Nanobody variants against ribosomal protein uL24

The target is bacterial large ribosomal subunit protein uL24: MKMYRIRKDDKVMVIAGKDAGKIGKVLKILRKKDRVLVEKTNMVKRHMRPNPYAQQPGGIVEKEMPIHVSNVMVVCSACGKATRVGYKTIESEGKEKKVRFCKKCNEVME

The starting nanobody, numbered sequentially along its chain, is: DVQLQASGGGSVQAGGSLRLSCVASQNISNFLLMGWYRQVPGSQRERVALIVDDRLNYAGSVEGRFTISRDNAKNSIYLQMNNLKPEDSAVYYCRAYNSYDYWGQGTQVTVSS

Computed backbone of the complex, before any changes:
Amino acid sequence: MKMYRIRKDDKVMVIAGKDAGKIGKVLKILRKKDRVLVEKTNMVKRHMRPNPYAQQPGGIVEKEMPIHVSNVMVVCSACGKATRVGYKTIESEGKEKKVRFCKKCNEVME
Amino acid sequence: DVQLQASGGGSVQAGGSLRLSCVASQNISNFLLMGWYRQVPGSQRERVALIVDDRLNYAGSVEGRFTISRDNAKNSIYLQMNNLKPEDSAVYYCRAYNSYDYWGQGTQVTVSS
């Protein structure tokens, strides 16, 4: 399986559209659509019906909607800068392993 | 550490123009994000105009009237505001992002009918 440049729990910045400039954590990756859900980003309001069996009173809730991966950049955990992800092969436990790295600080990214 | 100093606010009548300036204390030419937000008391700051990864991004309410620009030699960003409306009245804040998120103190813009 090819390594995807964005992973769940990555910190990302939205770089285009109405949410440009927002920073959030990746909640879910929709690989087939090349989209991600980013925490508190691209929000919509949805009316939720009351559910007395779950003790939910209902009302208006906000939910994240998917954003195309081309509209986000990963924020490196090591240097804190938004970066484009590179790939390199390292030796780990006697095996070659392909890993992401930050193109700005050259630190390996998990 | 980067400090941002915003200036150029003031009072104008509707239809008027203002030019905001934001001077950084150090080189910001390679920052990922630079731009302007605004805030009316009791509301959250809202995006006005940004340069993100060298792309221009405007809020719909200001598109065609406002122009963001930068001068890397002066470590400054600007917001040219034309055809101002009373709805544009707010405190305008400049922002820059690299390793950290930097904000200026803001400059007041007041547009009267």
């Amino acid at each position: 399986m090819k390594m995807y440049r964005i992973r769940k729990d990555d910190k990302v910045m939205v770089i285009a559209g109405k949410d440009a400039g927002k920073i959030g954590k990746v909640l879910k990756i929709l690989r087939k659509k090349d989209r991600v859900l980013v925490e508190k980003t691209n929000m919509v309001k949805r009316h939720m019906r009351p559910n007395p069996y779950a003790q939910q009173p209902g009302g208006i809730v906000e939910k994240e909607m998917p954003i195309h991966v081309s509209n986000v950049m990963v924020v490196c955990s090591a240097c804190g800068k938004a970066t484009r992800v590179g790939y390199k092969t390292i030796e780990s436990e006697g095996k070659e392993k392909k890993v992401r790295f930050c193109k700005k600080c050259n630190e390996v990214m998990e | 550490d980067v400090q941002l100093q915003a200036s150029g606010g003031g009072s104008v009548q509707a239809g008027g123009s203002l030019r905001l300036s934001c001077v950084a204390s150090q080189n910001i030419s390679n920052f990922l994000l630079m731009g302007w937000y605004r805030q009316v008391p009791g509301s959250q700051r809202e995006r006005v105009a940004l340069i993100v990864d060298d792309r221009l991004n405007y809020a719909g309410s200001v598109e065609g009237r406002f122009t963001i620009s930068r001068d890397n030699a002066k470590n400054s960003i600007y917001l040219q505001m034309n055809n101002l409306k009373p709805e544009d009245s707010a405190v305008y804040y400049c922002r820059a992002y690299n390793s950290y998120d930097y904000w200026g103190q803001g400059t007041q813009v007041t547009v009267s009918s």

Every structure and binding outcome here is a computed prediction, not a measurement.

As long as V52T and R95K are included, the binder is predicted to underperform its parent, the starting design. In the parent, Val52 in CDR2 packs against target Ile15, and Arg95 in CDR3 hydrogen-bonds to the backbone of target Gly21. The variant has no reliable pose. Threonine puts a hydroxyl into a nonpolar contact and lysine lacks arginine's guanidinium group, so either could be responsible. Neither change is kept.

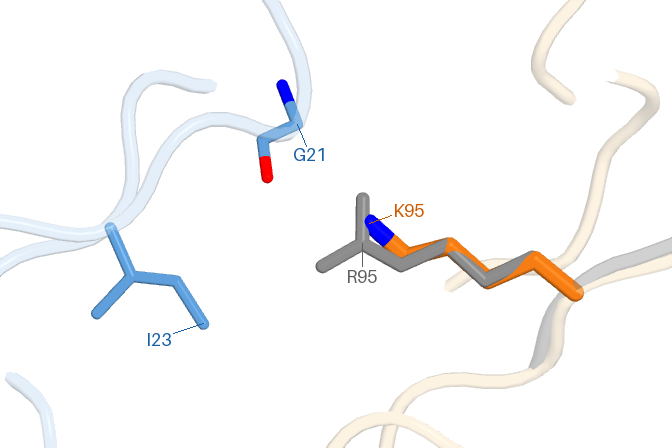
R95K near target Gly21 and Ile23, overlaid on the parent's pose, with the old side chain gray, the new one orange and target residues blue. Only one of the repeated predictions is pictured each time, with dashes for its possible hydrogen bonds; a bond that most other predictions lack is treated as absent in the text.

What V52W and R55M do to predicted binding is weaken it greatly. Both lie in CDR2, where Val52 rests on target Ile15 and Arg55 only grazes it. The variant cannot be placed with confidence. Tryptophan may be too bulky for valine's site, though the loss of charge at 55 is not tested separately. The parent stays.

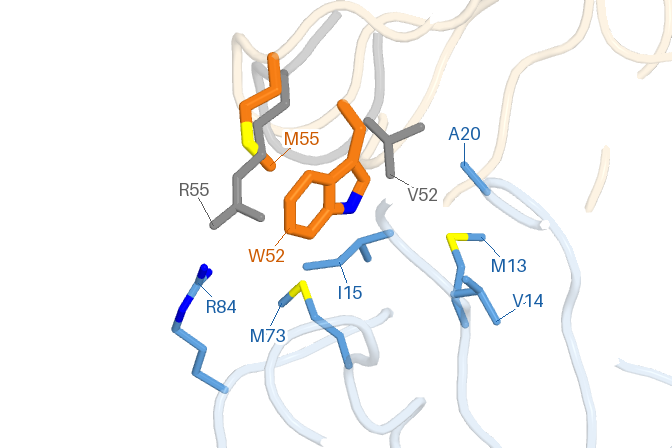
V52W and R55M overlaid on the parent's pose, near target Met13, Ile15, Ala20 and Met73.

The N98Y variant is predicted to show stronger binding than the parent. Asn98 in the binder's CDR3 hardly reaches target Gly80 and Lys81, whereas Tyr98 packs against Lys81. An aromatic ring offers a broad face to the hydrocarbon stem of a lysine, which likely explains the gain. This variant becomes the parent.

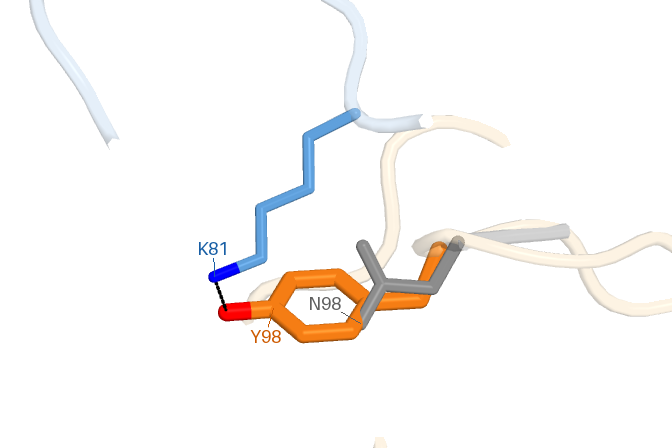
N98Y beside target Lys81.

With L32K and D53N, the binder is predicted to associate with the target more readily than the parent does. In CDR1, Leu32 lies against target Met13 and Ala82, while Lys32 lies against Met73 and Ala82, despite the like charge of target Lys104 nearby. In CDR2, Asn53 keeps the aspartate's contact with target Met73 and adds Ile15. A neutral amide may suit this nonpolar patch better than a carboxylate, but the two effects cannot be separated. Both changes carry forward.

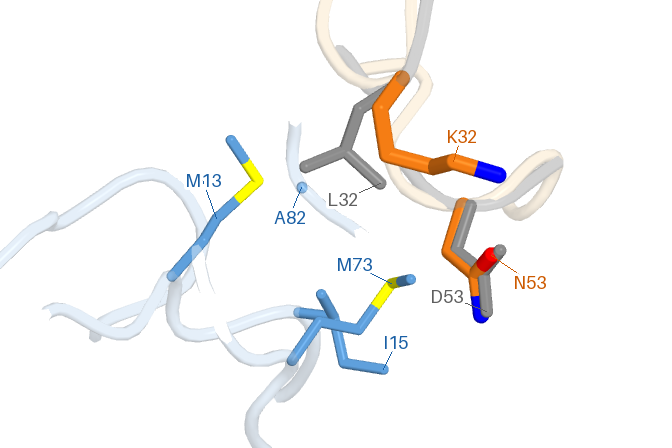
L32K and D53N among target Met13, Ile15, Met73 and Ala82.

For the variant with N53R, Y98R and S99T, predicted binding deteriorates sharply. The parent's Asn53 touches target Ile15 and Met73, its Tyr98 both packs against and hydrogen-bonds to Lys81, and its Ser99 sits against Gly80. No dependable pose emerges. The new arginines might be repelled by this lysine-rich target, particularly next to Lys81. All three changes are dropped.

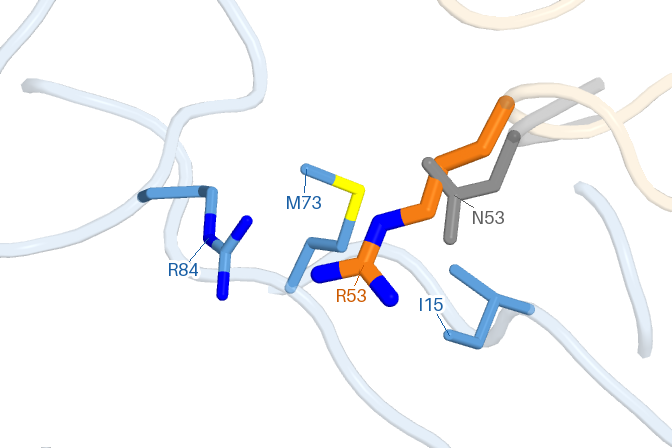
N53R near target Ile15, Met73 and Arg84.

As long as D54G is the only change, the binder is expected to track the parent closely. This CDR2 position makes no lasting contact with the target as either aspartate or glycine, so removing the side chain apparently costs little and gains little. The parent is retained.

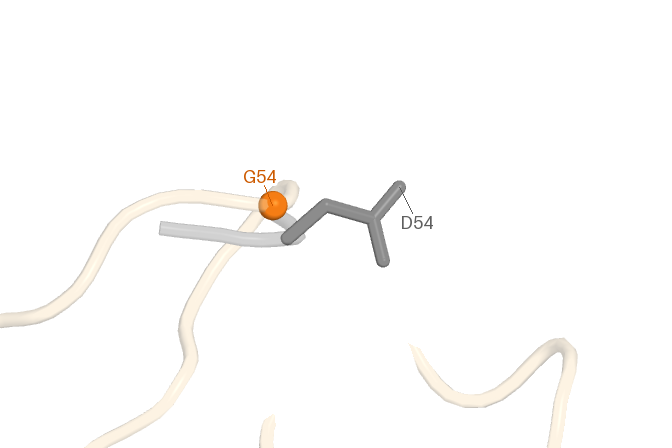
D54G, with no target residue close enough to draw.

What K32F does to modelled binding is weaken it severely. The parent's Lys32 leans on target Met73 and Ala82, close to Lys104. Phenylalanine removes that like-charge pairing and would seem to suit the nonpolar neighbors, yet the variant's pose is uncertain. The contacts do not explain this result, and Lys32 stays.

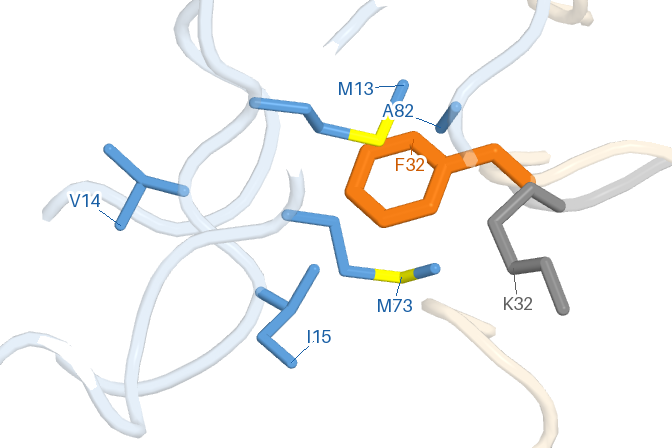
K32F overlaid on the parent's pose, near target Met13, Ile15, Met73 and Ala82.

The Y97R variant is expected to bind far more weakly than the parent. Tyr97 in the binder's CDR3 packs against target Met13 and Ile23 and hydrogen-bonds to the backbone of Gly80. With arginine, no convincing complex forms. A flexible, charged side chain is probably a poor substitute for a ring that covers nonpolar surface while holding a hydroxyl in place. The change is discarded.

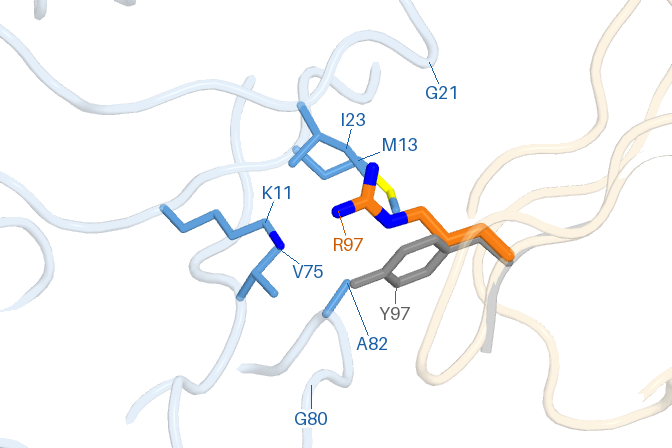
Y97R overlaid on the parent's pose, near target Lys11, Met13, Ile23 and Gly80.

With Y97P, the binder is predicted to associate much less readily than the parent. Proline has neither the reach of Tyr97 toward target Met13 and Ile23 nor a hydroxyl for Gly80, and it restricts the loop backbone. Again no reliable pose is found. Both substitutions suggest that tyrosine's combination of packing and hydrogen bonding matters here, and Tyr97 remains.

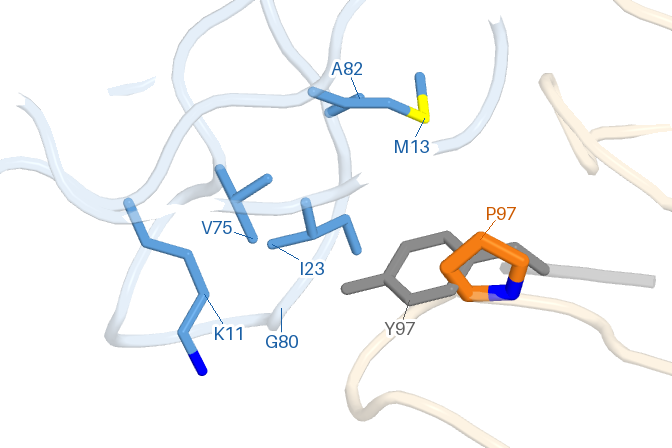
Y97P near target Met13, Ile23, Val75 and Gly80.

For the Y98F variant, computed binding persists about unchanged. Phe98 still packs against target Lys81 but gives up the hydrogen bond that Tyr98 makes to it. This suggests that the ring supplies most of the benefit and the hydroxyl is dispensable. The parent keeps its tyrosine.

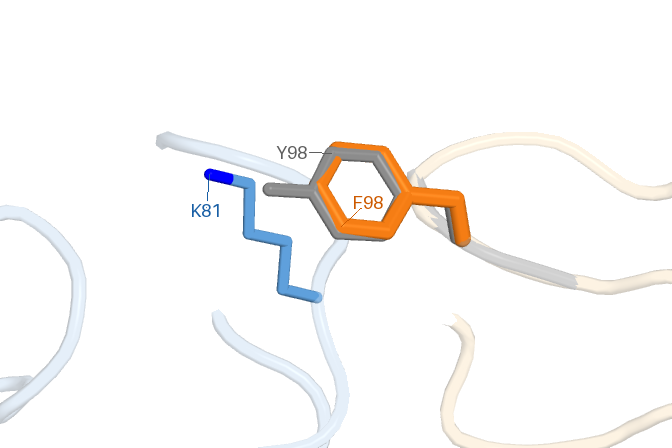
Y98F beside target Lys81.

As long as L33F, N53D and S99H are included, the binder is expected to fall far short of the parent. The parent's Leu33, in CDR1, fits against target Met13 and Gly21, its Asn53 against Ile15 and Met73, and its Ser99 against Gly80. The variant lacks a trustworthy pose. Larger rings at 33 and 99 could crowd the target backbone, and aspartate returns a charge to a nonpolar patch, but the cause is unresolved. None is kept.

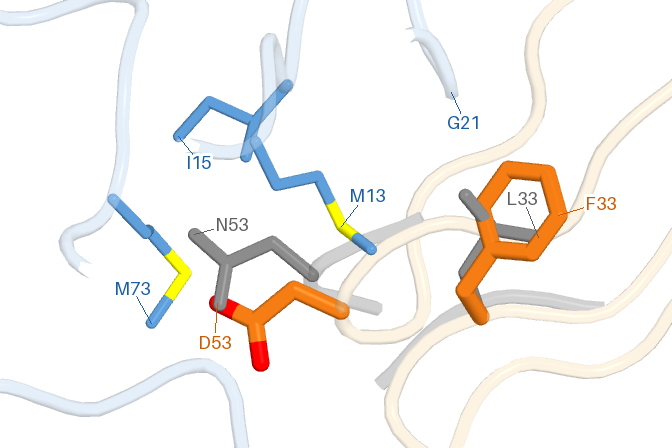
L33F and N53D near target Met13, Ile15, Gly21 and Met73.

What S99T does to predicted binding is leave it much as it is. Thr99 in CDR3 keeps serine's contact with target Gly80 and also touches Lys81, with no evident benefit. Since threonine is tolerated, the arginines are the likelier cause of the loss in the earlier N53R, Y98R and S99T variant. The parent stands.

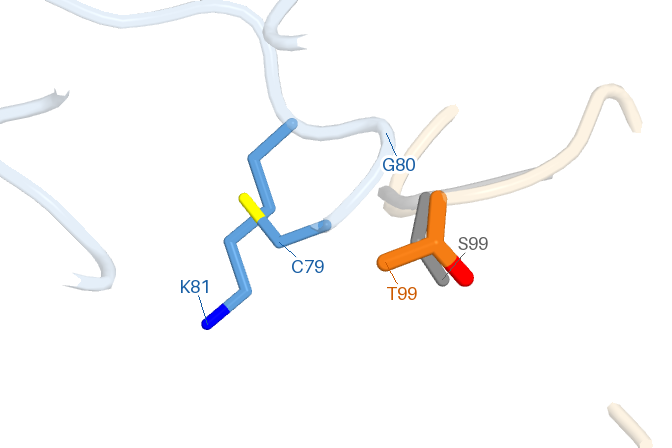
S99T beside target Cys79, Gly80 and Lys81.

The variant with R95K alone is predicted to show far weaker binding than the parent. Arg95 hydrogen-bonds to the backbone of target Gly21, and with lysine the binder's placement becomes uncertain. Positive charge is preserved, so the requirement seems to be arginine's reach and hydrogen-bonding geometry. This change could also account for the first variant's loss, leaving the effect of V52T unknown. Arg95 stays.

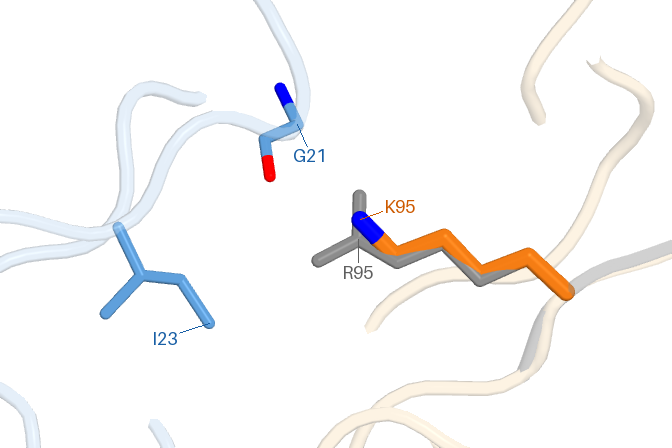
R95K overlaid on the parent's pose, near target Gly21 and Ile23.

With K32L, L33M and Y98M, the binder is predicted to associate far less readily than the parent. The changes affect Lys32 on target Met73 and Ala82, Leu33 on Met13 and Gly21, and Tyr98 on Lys81. No well-defined complex results. Flexible methionines may pack less firmly than a branched leucine and a flat ring, although the return to leucine at 32 could contribute too. The parent is unchanged.

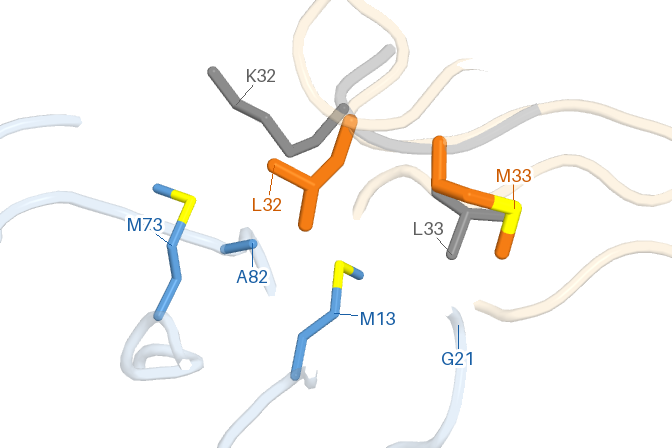
K32L and L33M overlaid on the parent's pose, near target Met13, Gly21, Met73 and Ala82.

For the variant with K32F, D54G and S99D, modelled binding improves. Phe32 keeps the lysine's contacts with target Met73 and Ala82, extends to Met13 and Ile15, and removes the charge near Lys104. Gly54 still makes no steady contact. Asp99 rests against target Lys81, where serine touched Gly80, and its negative charge may complement that lysine. Meanwhile, binder Leu33 loses contact with target Gly21, and Asn53 with Met73.

On their own, K32F was strongly unfavorable and D54G neutral, so the effect of phenylalanine appears to depend on the accompanying changes. S99D is never tested alone, and the gain can be assigned only to the combination. All three changes enter the new parent.

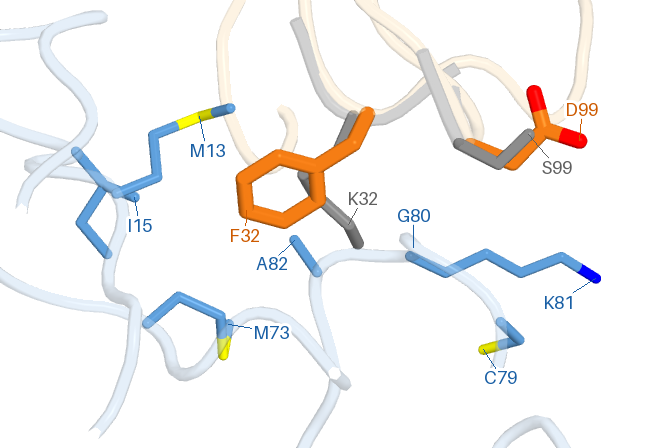
K32F and S99D with target Met13, Ile15, Met73, Lys81 and Ala82.

As long as F32P and N57D are included, the binder is predicted to underperform the parent by a wide margin. Phe32 spans target Met13, Ile15, Met73 and Ala82, while Asn57 in CDR2 hydrogen-bonds to the backbone of target Gly17. The variant finds no credible pose. Proline covers less surface and may distort CDR1, and aspartate lacks the amide's hydrogen-bond donor. Either could matter, and neither is kept.

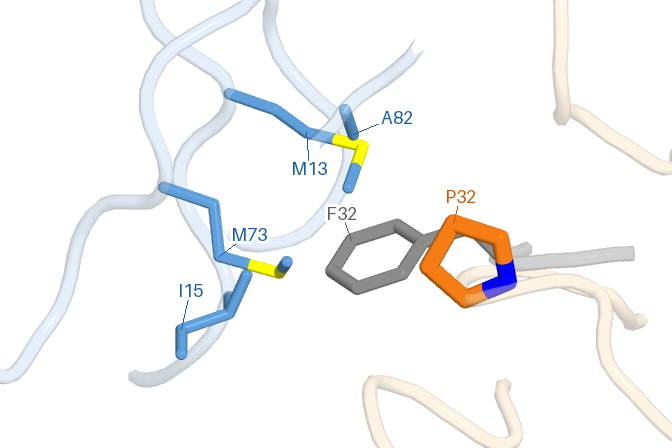
F32P near target Met13, Ile15, Met73 and Ala82.

What F32I and R95I do to computed binding is weaken it greatly. Ile32 retains target Met13, Met73 and Ala82 but misses Ile15, which phenylalanine reaches. Ile95 loses arginine's hydrogen bond to target Gly21 and makes no stable contact in its place. Binder Leu33 regains Gly21, apparently without compensating. Given the R95K result, losing arginine is a plausible cause, though the smaller side chain at 32 may add to it. The parent stays.

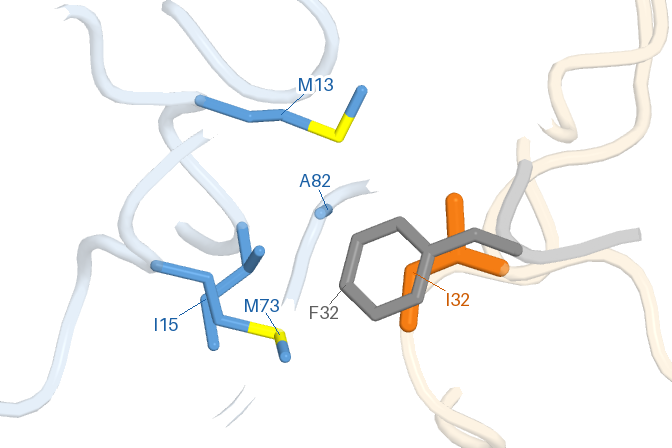
F32I among target Met13, Ile15, Met73 and Ala82.

The variant with L33G and Y98W is expected to bind much more weakly than the parent. Leu33 packs against target Met13, and Tyr98 lies along Lys81 and hydrogen-bonds to it. The variant's position on the target is unresolved. Glycine may leave a gap over Met13, and tryptophan may be too large beside Lys81. Both changes are dropped.

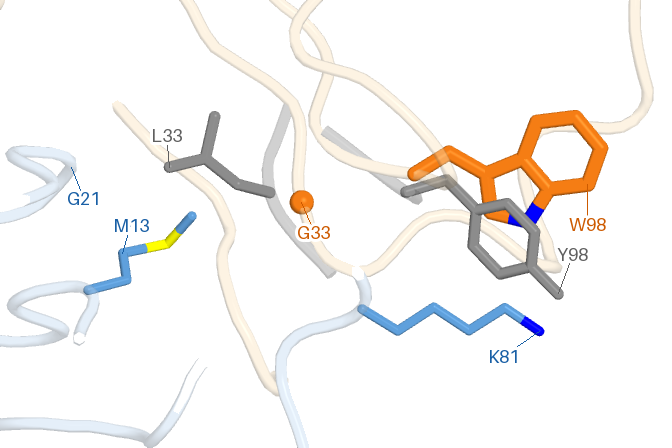
L33G and Y98W overlaid on the parent's pose, near target Met13, Gly21 and Lys81.

With R95F and D99T, the binder is expected to associate much less readily than the parent. Phenylalanine's ring cannot reproduce the hydrogen bond from Arg95 to target Gly21, and threonine removes the negative charge that Asp99 holds against Lys81. No firm pose appears. Threonine at 99 was tolerated in an earlier parent, which points toward position 95 without isolating it. Neither change is kept.

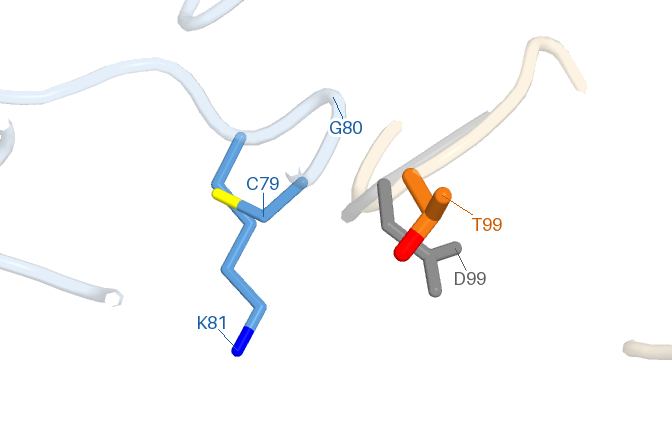
D99T overlaid on the parent's pose, near target Cys79, Gly80 and Lys81.

The best design overall carries L32F, D53N, D54G, N98Y and S99D relative to the start. It is predicted to bind far better than the starting nanobody, with a confidently modelled interface.

Its sequence is: DVQLQASGGGSVQAGGSLRLSCVASQNISNFFLMGWYRQVPGSQRERVALIVNGRLNYAGSVEGRFTISRDNAKNSIYLQMNNLKPEDSAVYYCRAYYDYDYWGQGTQVTVSS

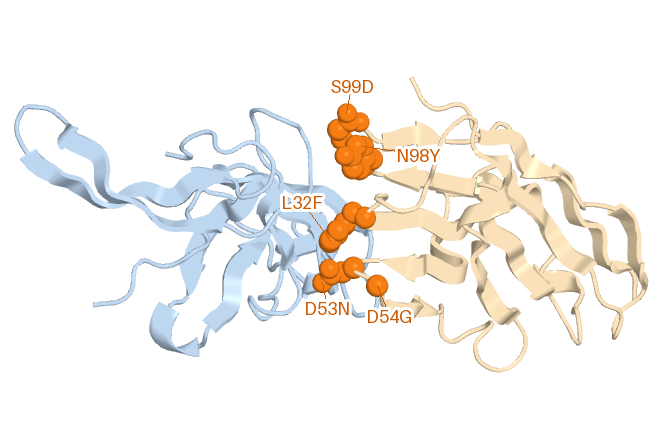
The final complex, with the target pale blue, the binder pale orange and the side chains that differ from the start as orange spheres.

The predictions favor a binder that covers the target's nonpolar patch of Met13, Ile15, Ile23, Met73 and Ala82 and hydrogen-bonds to the backbone around it. The clearest requirements are arginine at binder position 95, directed at target Gly21, and tyrosine at 97, lying over Met13 and Ile23 and bonding to Gly80. Beside target Lys81, they favor tyrosine or phenylalanine at 98. Phenylalanine at 32 covers much of the patch, but is favored only in the company of Gly54 and Asp99.

Binder Leu33 on target Met13, Val52 and Asn53 on Ile15, and Asn57 bonding to Gly17 are worth retaining, although the evidence comes from combined changes. Framework Arg47, bonding to the backbone of target Lys18, and CDR2 Leu50, against Ala20, complete the interface and were never varied. Small side chains are tolerated at 54 and 99. The predictions argue against replacing Arg95, even with lysine, and against arginine or proline at 97. More tentatively, they discourage bulky rings at 33 and 52, proline at 32, and arginine at 53 or 98.